# Reading an interface: a helical minibinder on a cupin domain

Our starting design is a 92-residue helical minibinder that lays its third and fourth helices across the strands and adjoining loops of its target, an (S)-ureidoglycine aminohydrolase cupin domain-containing protein from Bacteroidota. All structures and outcomes here are computed, not measured, with each effect judged by comparing predicted interfaces.

Target sequence: MNKIFINKNIDAEKLDKIKKWPIWEKDVSHFSISYEYTEECYIIEGRVMIECEGEIYHLEPGDFVRIDKGLSCIWDIKEKVRKYYDYIK

Starting binder: SEEEIEEEIEMLVEIILANPDDVDEIIEIIARDMTEEQFQIMQRRLHELYERNQEEEEDEGGQGEENRELNELIQRIQQKAVYYYQQFHQSQ

Structure prediction before any mutation:
Amino acid sequence: MNKIFINKNIDAEKLDKIKKWPIWEKDVSHFSISYEYTEECYIIEGRVMIECEGEIYHLEPGDFVRIDKGLSCIWDIKEKVRKYYDYIK
Amino acid sequence: SEEEIEEEIEMLVEIILANPDDVDEIIEIIARDMTEEQFQIMQRRLHELYERNQEEEEDEGGQGEENRELNELIQRIQQKAVYYYQQFHQSQ
């Protein structure tokens, strides 16, 4: 079962590990992406709407997000986003 | 020099795009020895190519399928590069 998970309360130990991940930035825009790898990311700043398989998710600073491989999503960036990100199997 | 690194990465990206069936093998080999500077340059090049190709897709309806396939390949390459780079360089 492929899902998007949002955790708004990650602990400090996990955040310390995440802060070593690369950072990605993108201005207001929209694009589609198909995931061959699971993305894990932590939103540093910005405001994003993700549409995935008919469901809509709103991301904001402080959100830890996991997007399972196999999903096809549309990212609609409403305010410039910065995130730590990683791709896993 | 920095210009030489940028040219090398651009050529490497072109080679990977020209050989879609070998993407996993090529990226795994190069990511093992890639420096952080090379990795960041590669990520910037992939994002730039995606944005440029996306703009062309919007303007040219008849070429939309070919441009969509290229964008999907670019995204696959980007995701694999991050995965393998982190596998080899995320020590501890």
């Amino acid at each position: 079962m492929n899902k998007i998970f949002i955790n708004k309360n990650i602990d400090a130990e996990k955040l310390d590990k995440i802060k070593k991940w690369p950072i990605w930035e993108k201005d207001v825009s929209h694009f589609s992406i198909s995931y061959e790898y699971t993305e894990e990311c932590y939103i540093i700043e910005g405001r994003v709407m993700i549409e995935c398989e008919g469901e809509i998710y709103h991301l904001e600073p402080g959100d830890f997000v996991r997007i399972d491989k196999g999903l096809s999503c549309i990212w609609d960036i409403k305010e410039k986003v910065r995130k730590y990100y990683d791709y896993i199997k | 020099s920095e210009e030489e690194i940028e040219e090398e990465i651009e050529m490497l990206v072109e080679i990977i795009l020209a050989n879609p069936d070998d993407v996993d093998e090529i990226i795994e080999i190069i990511a093992r020895d890639m420096t952080e500077e090379q990795f960041q340059i590669m990520q910037r090049r992939l994002h730039e190519l995606y944005e440029r190709n996306q703009e062309e897709e919007e303007d040219e309806g008849g070429q939309g399928e070919e441009n969509r396939e290229l964008n999907e390949l670019i995204q696959r390459i980007q995701q694999k590069a991050v995965y393998y780079y982190q596998q080899f360089h995320q020590s501890q």

From helix 3, binder F39, H47, Y50, E51 and Q54 meet the target between P22 and S32. From helix 4, binder Q75, R76, Q79, K80, V82 and Y83 cover target S32 to Y37 and Y85 to K89.

Each round changes the reference, meaning the best design so far. Changes always refer to the binder.

## Round 1: Q75F + R76L

Binder Q75 hydrogen-bonds to the backbone of target S32 and rests against target I33, while binder R76 forms a salt bridge with target E36. In the Q75F + R76L variant, predicted recognition of the target is intact, and we keep the starting design.

The phenylalanine lies against target F31 and I33, and the leucine against target E36. New nonpolar contact may make up for the two lost polar interactions.

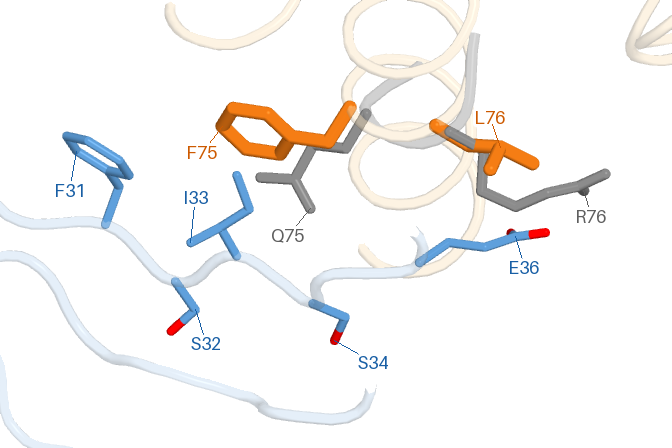
Q75F + R76L near target F31, S32, I33, S34 and E36, with old side chains gray, new ones orange and target residues blue. Throughout, dashed lines are the polar contacts of just the one model drawn; the discussion ignores those that don't recur across predictions.

## Round 2: Q75G + Q79Y

Binder Q75 again gives up target S32 and I33. Binder Q79 hydrogen-bonds to the backbone of target S34, E36 and Y37 and touches target Y87. Following Q75G + Q79Y, the target is expected to be bound far worse than by the reference.

The variant cannot be placed reliably on the target. Glycine tends to destabilize helices, and tyrosine cannot copy an amide's hydrogen bonds, so either could be responsible.

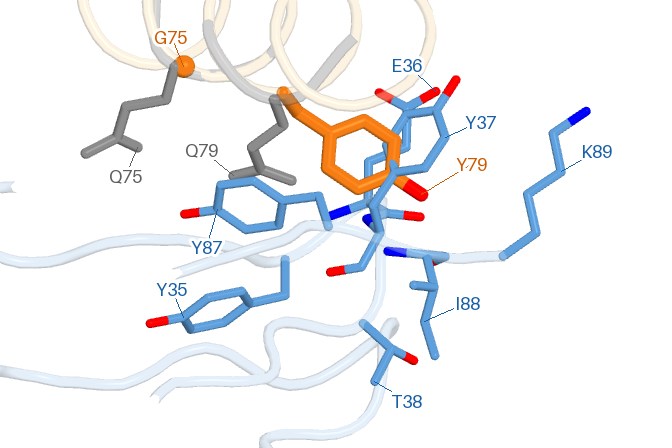
Q75G + Q79Y laid onto the reference pose, beside target Y35 to T38 and Y87 to K89.

## Round 3: Q79R + K80Y

Next to Q79 and its backbone bonds, binder K80 pairs with target E36 and leans on target Y37. In predicted binding, the Q79R + K80Y variant is severely impaired.

No dependable binding arrangement emerges. Arginine donates hydrogen bonds but lacks glutamine's acceptor oxygen, which may matter against a backbone offering both kinds of partner. The effect of K80Y cannot be separated out.

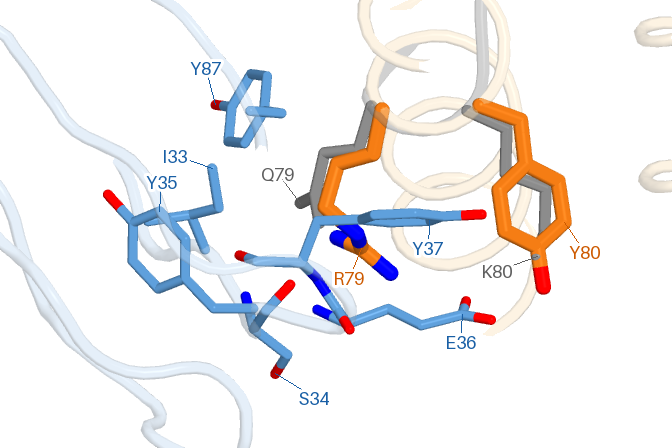
Q79R + K80Y laid onto the reference pose, beside target I33 to Y37 and Y87.

## Round 4: R76Y

This change removes the salt bridge between binder R76 and target E36. Introducing R76Y sharply lowers predicted affinity.

The docking becomes too uncertain to read contacts from. Lost charge is an unlikely explanation, since leucine was tolerated here in round 1. Perhaps the broad, rigid ring does not fit.

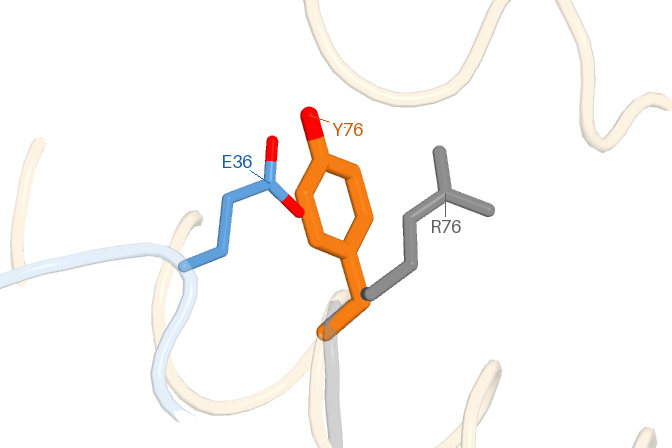
R76Y laid onto the reference pose, beside target E36.

## Round 5: V82L + Q86L

Binder V82 nestles against target Y85, D86 and Y87, while binder Q86 only grazes target W21, P22 and D86. Together, V82L + Q86L greatly weakens modelled binding.

The complex has no trustworthy geometry. Leucine may be too long for the space valine fills, although the paired change leaves this unproven.

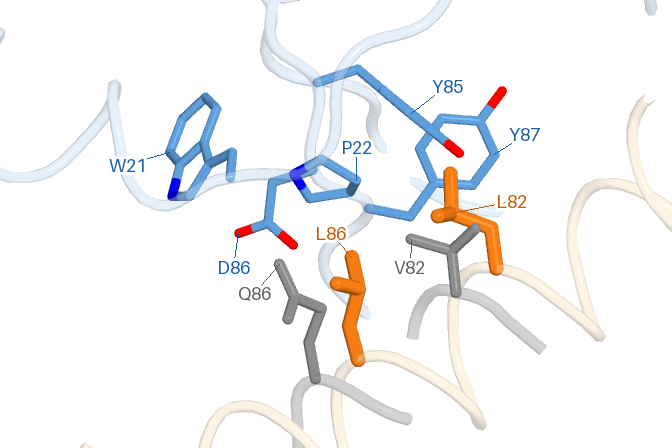
V82L + Q86L with target W21, P22, Y85, D86 and Y87.

## Round 6: Q79S

Now binder Q79, with its three target backbone partners, changes alone. The computed verdict on Q79S is a large loss.

The binder no longer settles into a clear position. Serine is polar but probably too short to reach those partners. This change alone is enough to undo the predicted interface.

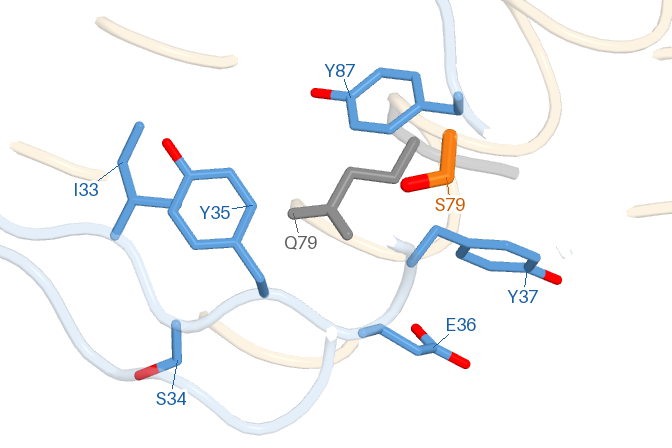
Q79S with target I33 to Y37 and Y87.

## Round 7: F39K + Q90T

Binder F39 rests on target P22, and binder Q90, in the terminal loop, brushes target W21 and D86. In the F39K + Q90T variant, predicted recognition is poorer.

Lysine scarcely reaches target P22, threonine makes no lasting contact, and binder H47 loses its hydrogen bond to target W24. Aromatic rings sit well against proline, so uncovering target P22 is a plausible cost, though Q90T may contribute.

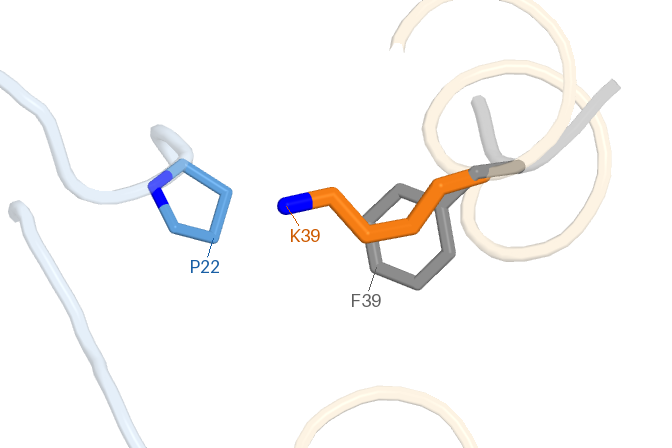
F39K beside target P22.

## Round 8: H47Q + Q86R

Binder H47 lies against target W24 and hydrogen-bonds to it, while binder Q86 has only glancing contacts. Following H47Q + Q86R, the target is expected to be bound better. This variant becomes the reference.

Binder Q47 keeps both interactions with target W24 and adds a hydrogen bond to the backbone of target E25. Binder R86 lies along target W21 and D86, forming a salt bridge with the aspartate. Arginine's long stem and charged tip seem suited to this aromatic and acidic patch, but either change could supply the gain.

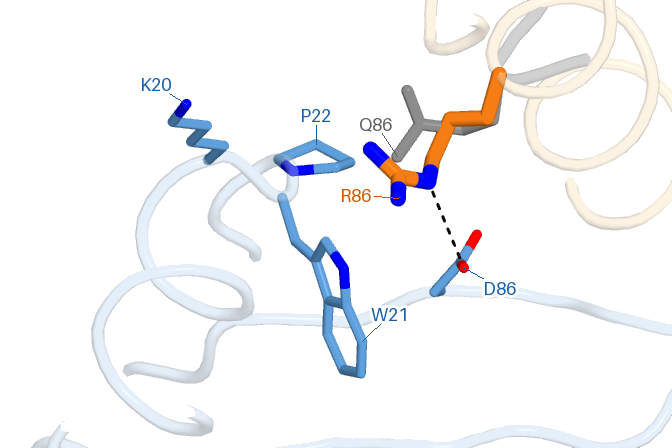
Q86R with target K20, W21, P22 and D86.

## Round 9: Q79K

In the new reference, binder Q79 retains its three backbone bonds and touches target Y37 and Y87. The Q79K variant's modelled binding is badly impaired.

Its placement is unresolved. Lysine has the reach serine lacked, but its charged tip only donates hydrogen bonds. The site appears to need the amide itself.

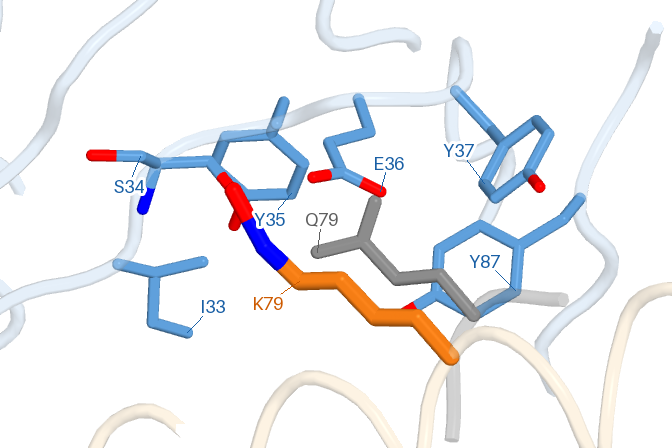
Q79K with target I33 to Y37 and Y87.

## Round 10: Q47L + Q79I

Binder Q47 bonds to target W24 and the E25 backbone, and binder Q79 to the backbone of target S34, E36 and Y37. Introducing Q47L + Q79I steeply lowers predicted affinity.

No credible complex results, and neither new side chain can hydrogen-bond. Given the earlier rounds, losing Q79 could explain everything, so we learn little about Q47L.

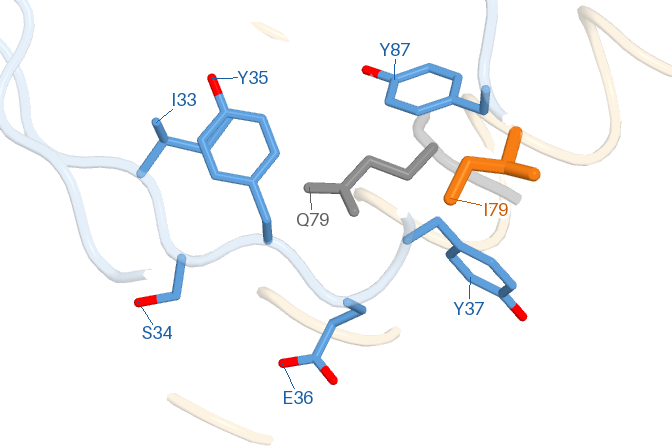
Q79I with target I33 to Y37 and Y87.

## Round 11: E48Q + K80A

Binder E48 has no regular target partner, whereas binder K80 contacts target E36 and Y37. E48Q + K80A leaves predicted binding about as it is, and neither change is kept.

Binder Q48 stays out of contact, and alanine still touches target Y37. Binder D24 gains a hydrogen bond to target Y37, and binder Y83 gains contact with target Y87. The lost salt bridge seems to be either minor or compensated.

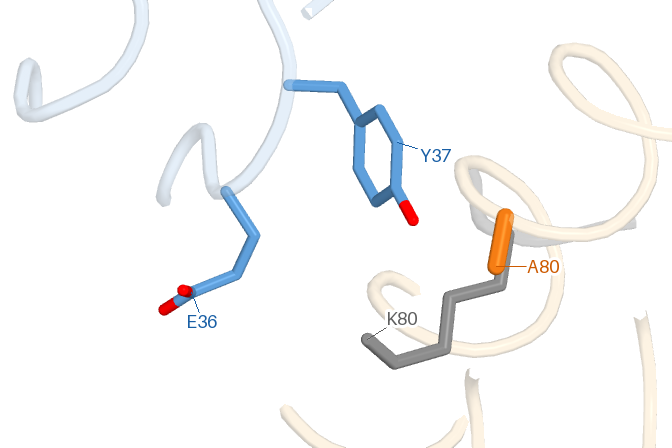
K80A beside target E36 and Y37.

## Round 12: Q54E + Y83F

Binder Q54 hydrogen-bonds to the backbone of target H30, and binder Y83 sits among target Y37, I88 and K89. The computed verdict on Q54E + Y83F is a gain, and both changes enter the reference.

Binder E54 trades the backbone bond for a salt bridge with target K26. Binder F83 keeps the tyrosine's contacts and adds target Y87. Better charge pairing and a closer fit without the hydroxyl are both plausible, and we cannot divide the credit.

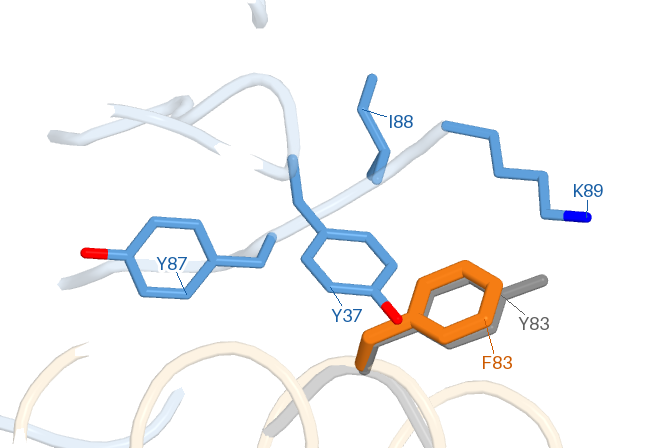
Y83F with target Y37, Y87, I88 and K89.

## Round 13: Y50H + Y84I

In this reference, binder Y50 only skims target K26, F31 and S32, and binder Y84 skims target Y37. In the Y50H + Y84I variant, recognition is predicted to be poorer.

Histidine meets target F31, while isoleucine loses touch with the target. Binder K80 loses its salt bridge, but binder R76 gains contact with target E36 and binder Q47 regains its bond to the target E25 backbone. These mixed shifts do not explain the decline.

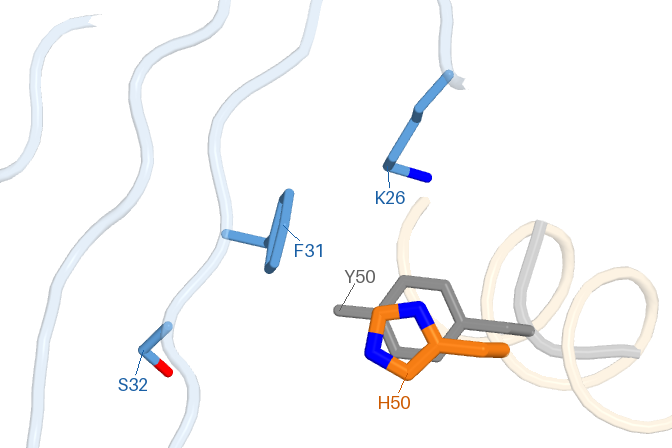
Y50H with target K26, F31 and S32.

## Round 14: R76N + R86V

Binder R76 now hardly reaches target E36, while binder R86 engages target W21 and D86. Following R76N + R86V, the target should be bound about as well as before, according to the prediction. The reference stands.

Asparagine hydrogen-bonds to target E36, and valine touches target P22 and D86. Binder Q40 bonds to the target I23 backbone and binder Y50 to target S32. Meanwhile, the salt bridges of binder E54, K80 and R86 disappear, as does binder Q47's bond to target W24. Gains and losses apparently cancel, so neither arginine looks indispensable.

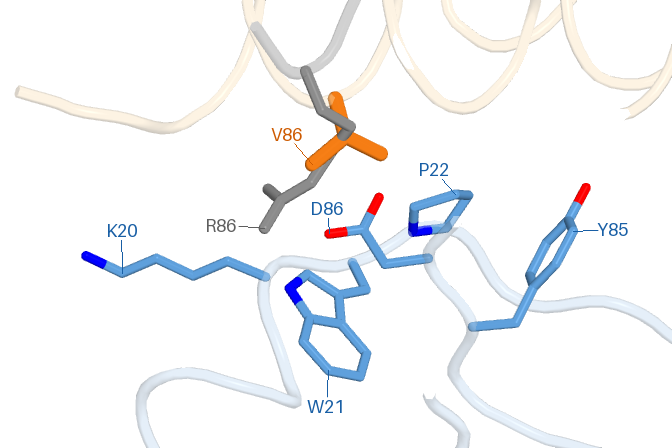
R86V with target K20, W21, P22, Y85 and D86.

## Round 15: Y50F

This change takes the hydroxyl off binder Y50, which lies loosely by target K26, F31 and S32. In predicted binding, the Y50F variant is essentially unchanged, and it is not adopted.

Phenylalanine settles against target F31. Binder Q47 switches its hydrogen bond from target W24 to the E25 backbone, and binder V82 loses contact with target D86. The hydroxyl appears to contribute little.

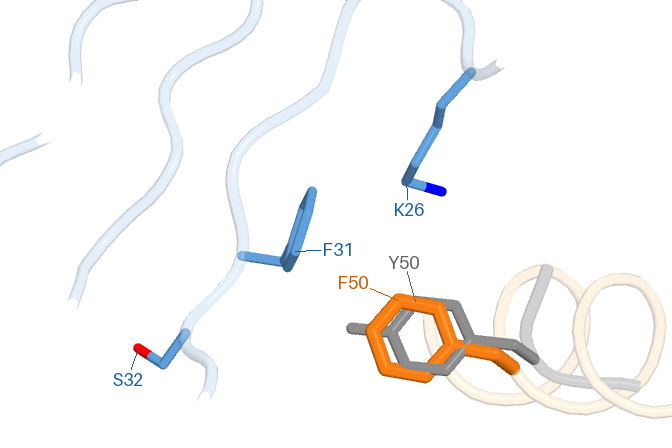
Y50F with target K26, F31 and S32.

## Round 16: Q43L

Binder Q43 hydrogen-bonds to target Y85. Introducing Q43L raises predicted affinity, giving us a new reference.

Leucine covers target P22, which binder F39 gives up. Binder Q78 takes over the bond to target Y85, and binder Q47 bonds to the target E25 backbone. Because the change comes alone, it earns the credit. The likely reason is that leucine suits the nonpolar proline ring while another residue satisfies the tyrosine.

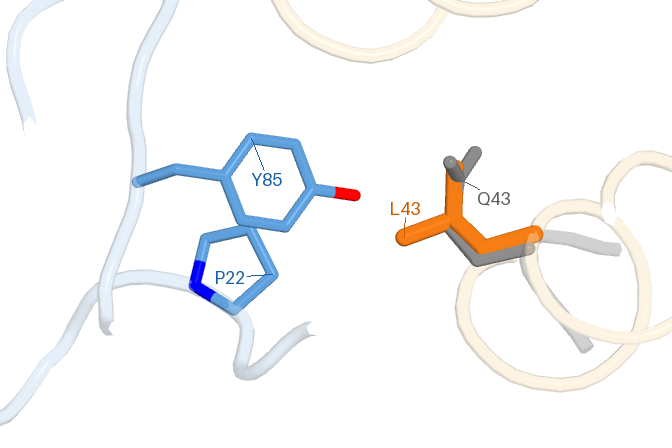
Q43L between target P22 and Y85.

## Round 17: E54K + F83R

Binder E54 pairs with target K26, and binder F83 contacts target Y37, Y87, I88 and K89. E54K + F83R greatly weakens predicted binding.

Lysine bonds to the target H30 backbone in place of the salt bridge, and arginine keeps three neighbors but loses target K89. Binder F39 returns to target P22, and binder E51 rests against target K26. Each change puts a positive charge near a target lysine, so repulsion at either site may be involved.

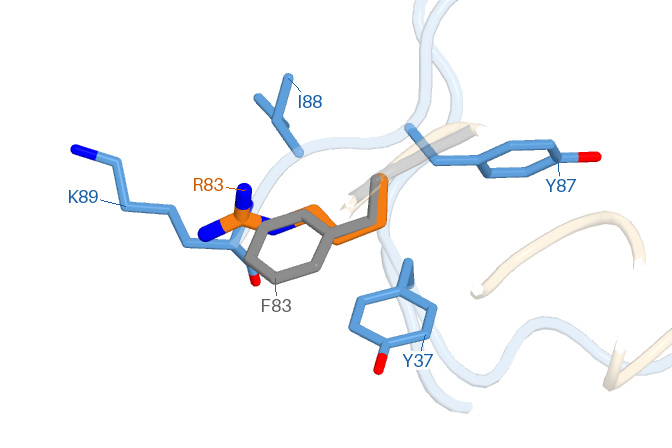
F83R with target Y37, Y87, I88 and K89.

## Round 18: E36Y + S91F

Neither binder E36 in helix 3 nor binder S91 in the terminal loop has a consistent target contact. The computed verdict on E36Y + S91F is neutral, so the reference is retained.

Tyrosine brushes target K20, and phenylalanine spreads over target K20, W21, P22 and D86. Binder R86, however, loses contact with target W21. The new ring may partly replace existing contact, and ordering a loop can carry its own cost.

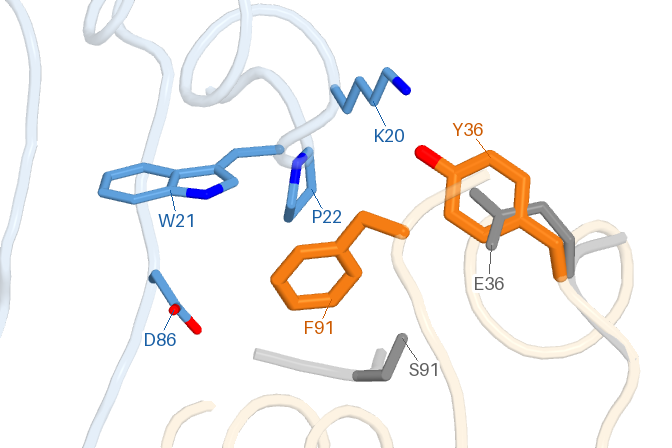
E36Y + S91F near target K20, W21, P22 and D86, with the old binder laid onto the new pose.

## Round 19: Y50F + K80A

Binder Y50 lightly touches target K26, F31 and S32, and binder K80 contacts target E36 and Y37. In the Y50F + K80A variant, predicted recognition is intact, and neither change is carried forward.

Phenylalanine meets target F31 and alanine target Y37. Binder D24 again bonds to target Y37, and binder R76 leans on target E36. As before, the hydroxyl and the salt bridge both look expendable.

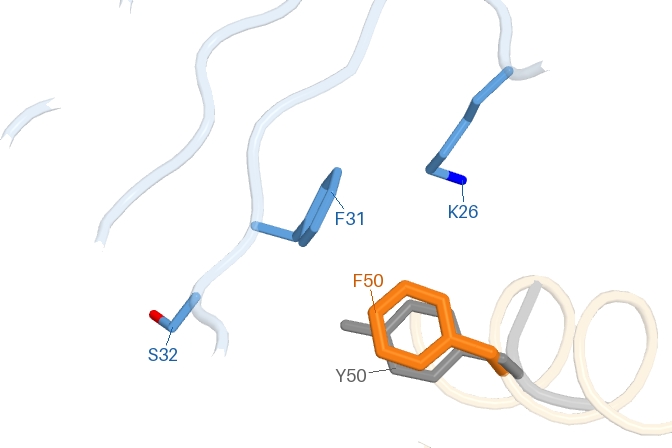
Y50F beside target K26, F31 and S32.

## What this target wants

The best design comes from round 16 and carries Q43L + H47Q + Q54E + Y83F + Q86R. It is predicted to bind far better than the start, with a confidently modelled interface, although binder D24 sits near the like charge of target E36.

Final binder: SEEEIEEEIEMLVEIILANPDDVDEIIEIIARDMTEEQFQIMLRRLQELYERNEEEEEDEGGQGEENRELNELIQRIQQKAVFYYRQFHQSQ

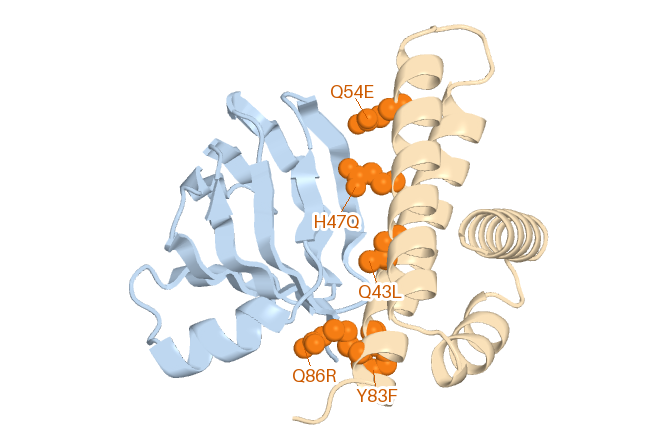
The final complex, with the target pale blue, the binder pale orange and side chains that differ from the start as orange spheres.

Above all, the predictions favor glutamine at binder position 79, bonding to the backbone of target S34, E36 and Y37. Beside it, they favor compact V82 and aromatic F83 against the target's Y85 to K89 stretch, with R86 reaching target W21 and D86, though that arginine seems replaceable.

On helix 3, they favor leucine at 43 over target P22, with binder Q78 serving target Y85. They also favor glutamine at 47 by target W24 and E25, and glutamates at 51 and 54 facing target K26. Of the adopted changes, only Q43L was tested alone.

Binder positions 50, 75 and 80 allow some latitude, and adding aromatic contact from the terminal loop brings no predicted benefit. The clearest things to avoid are replacing Q79 and placing tyrosine at 76. Paired changes also argue against leucines at 82 and 86, positive charges at 54 and 83, F39K + Q90T and Y50H + Y84I.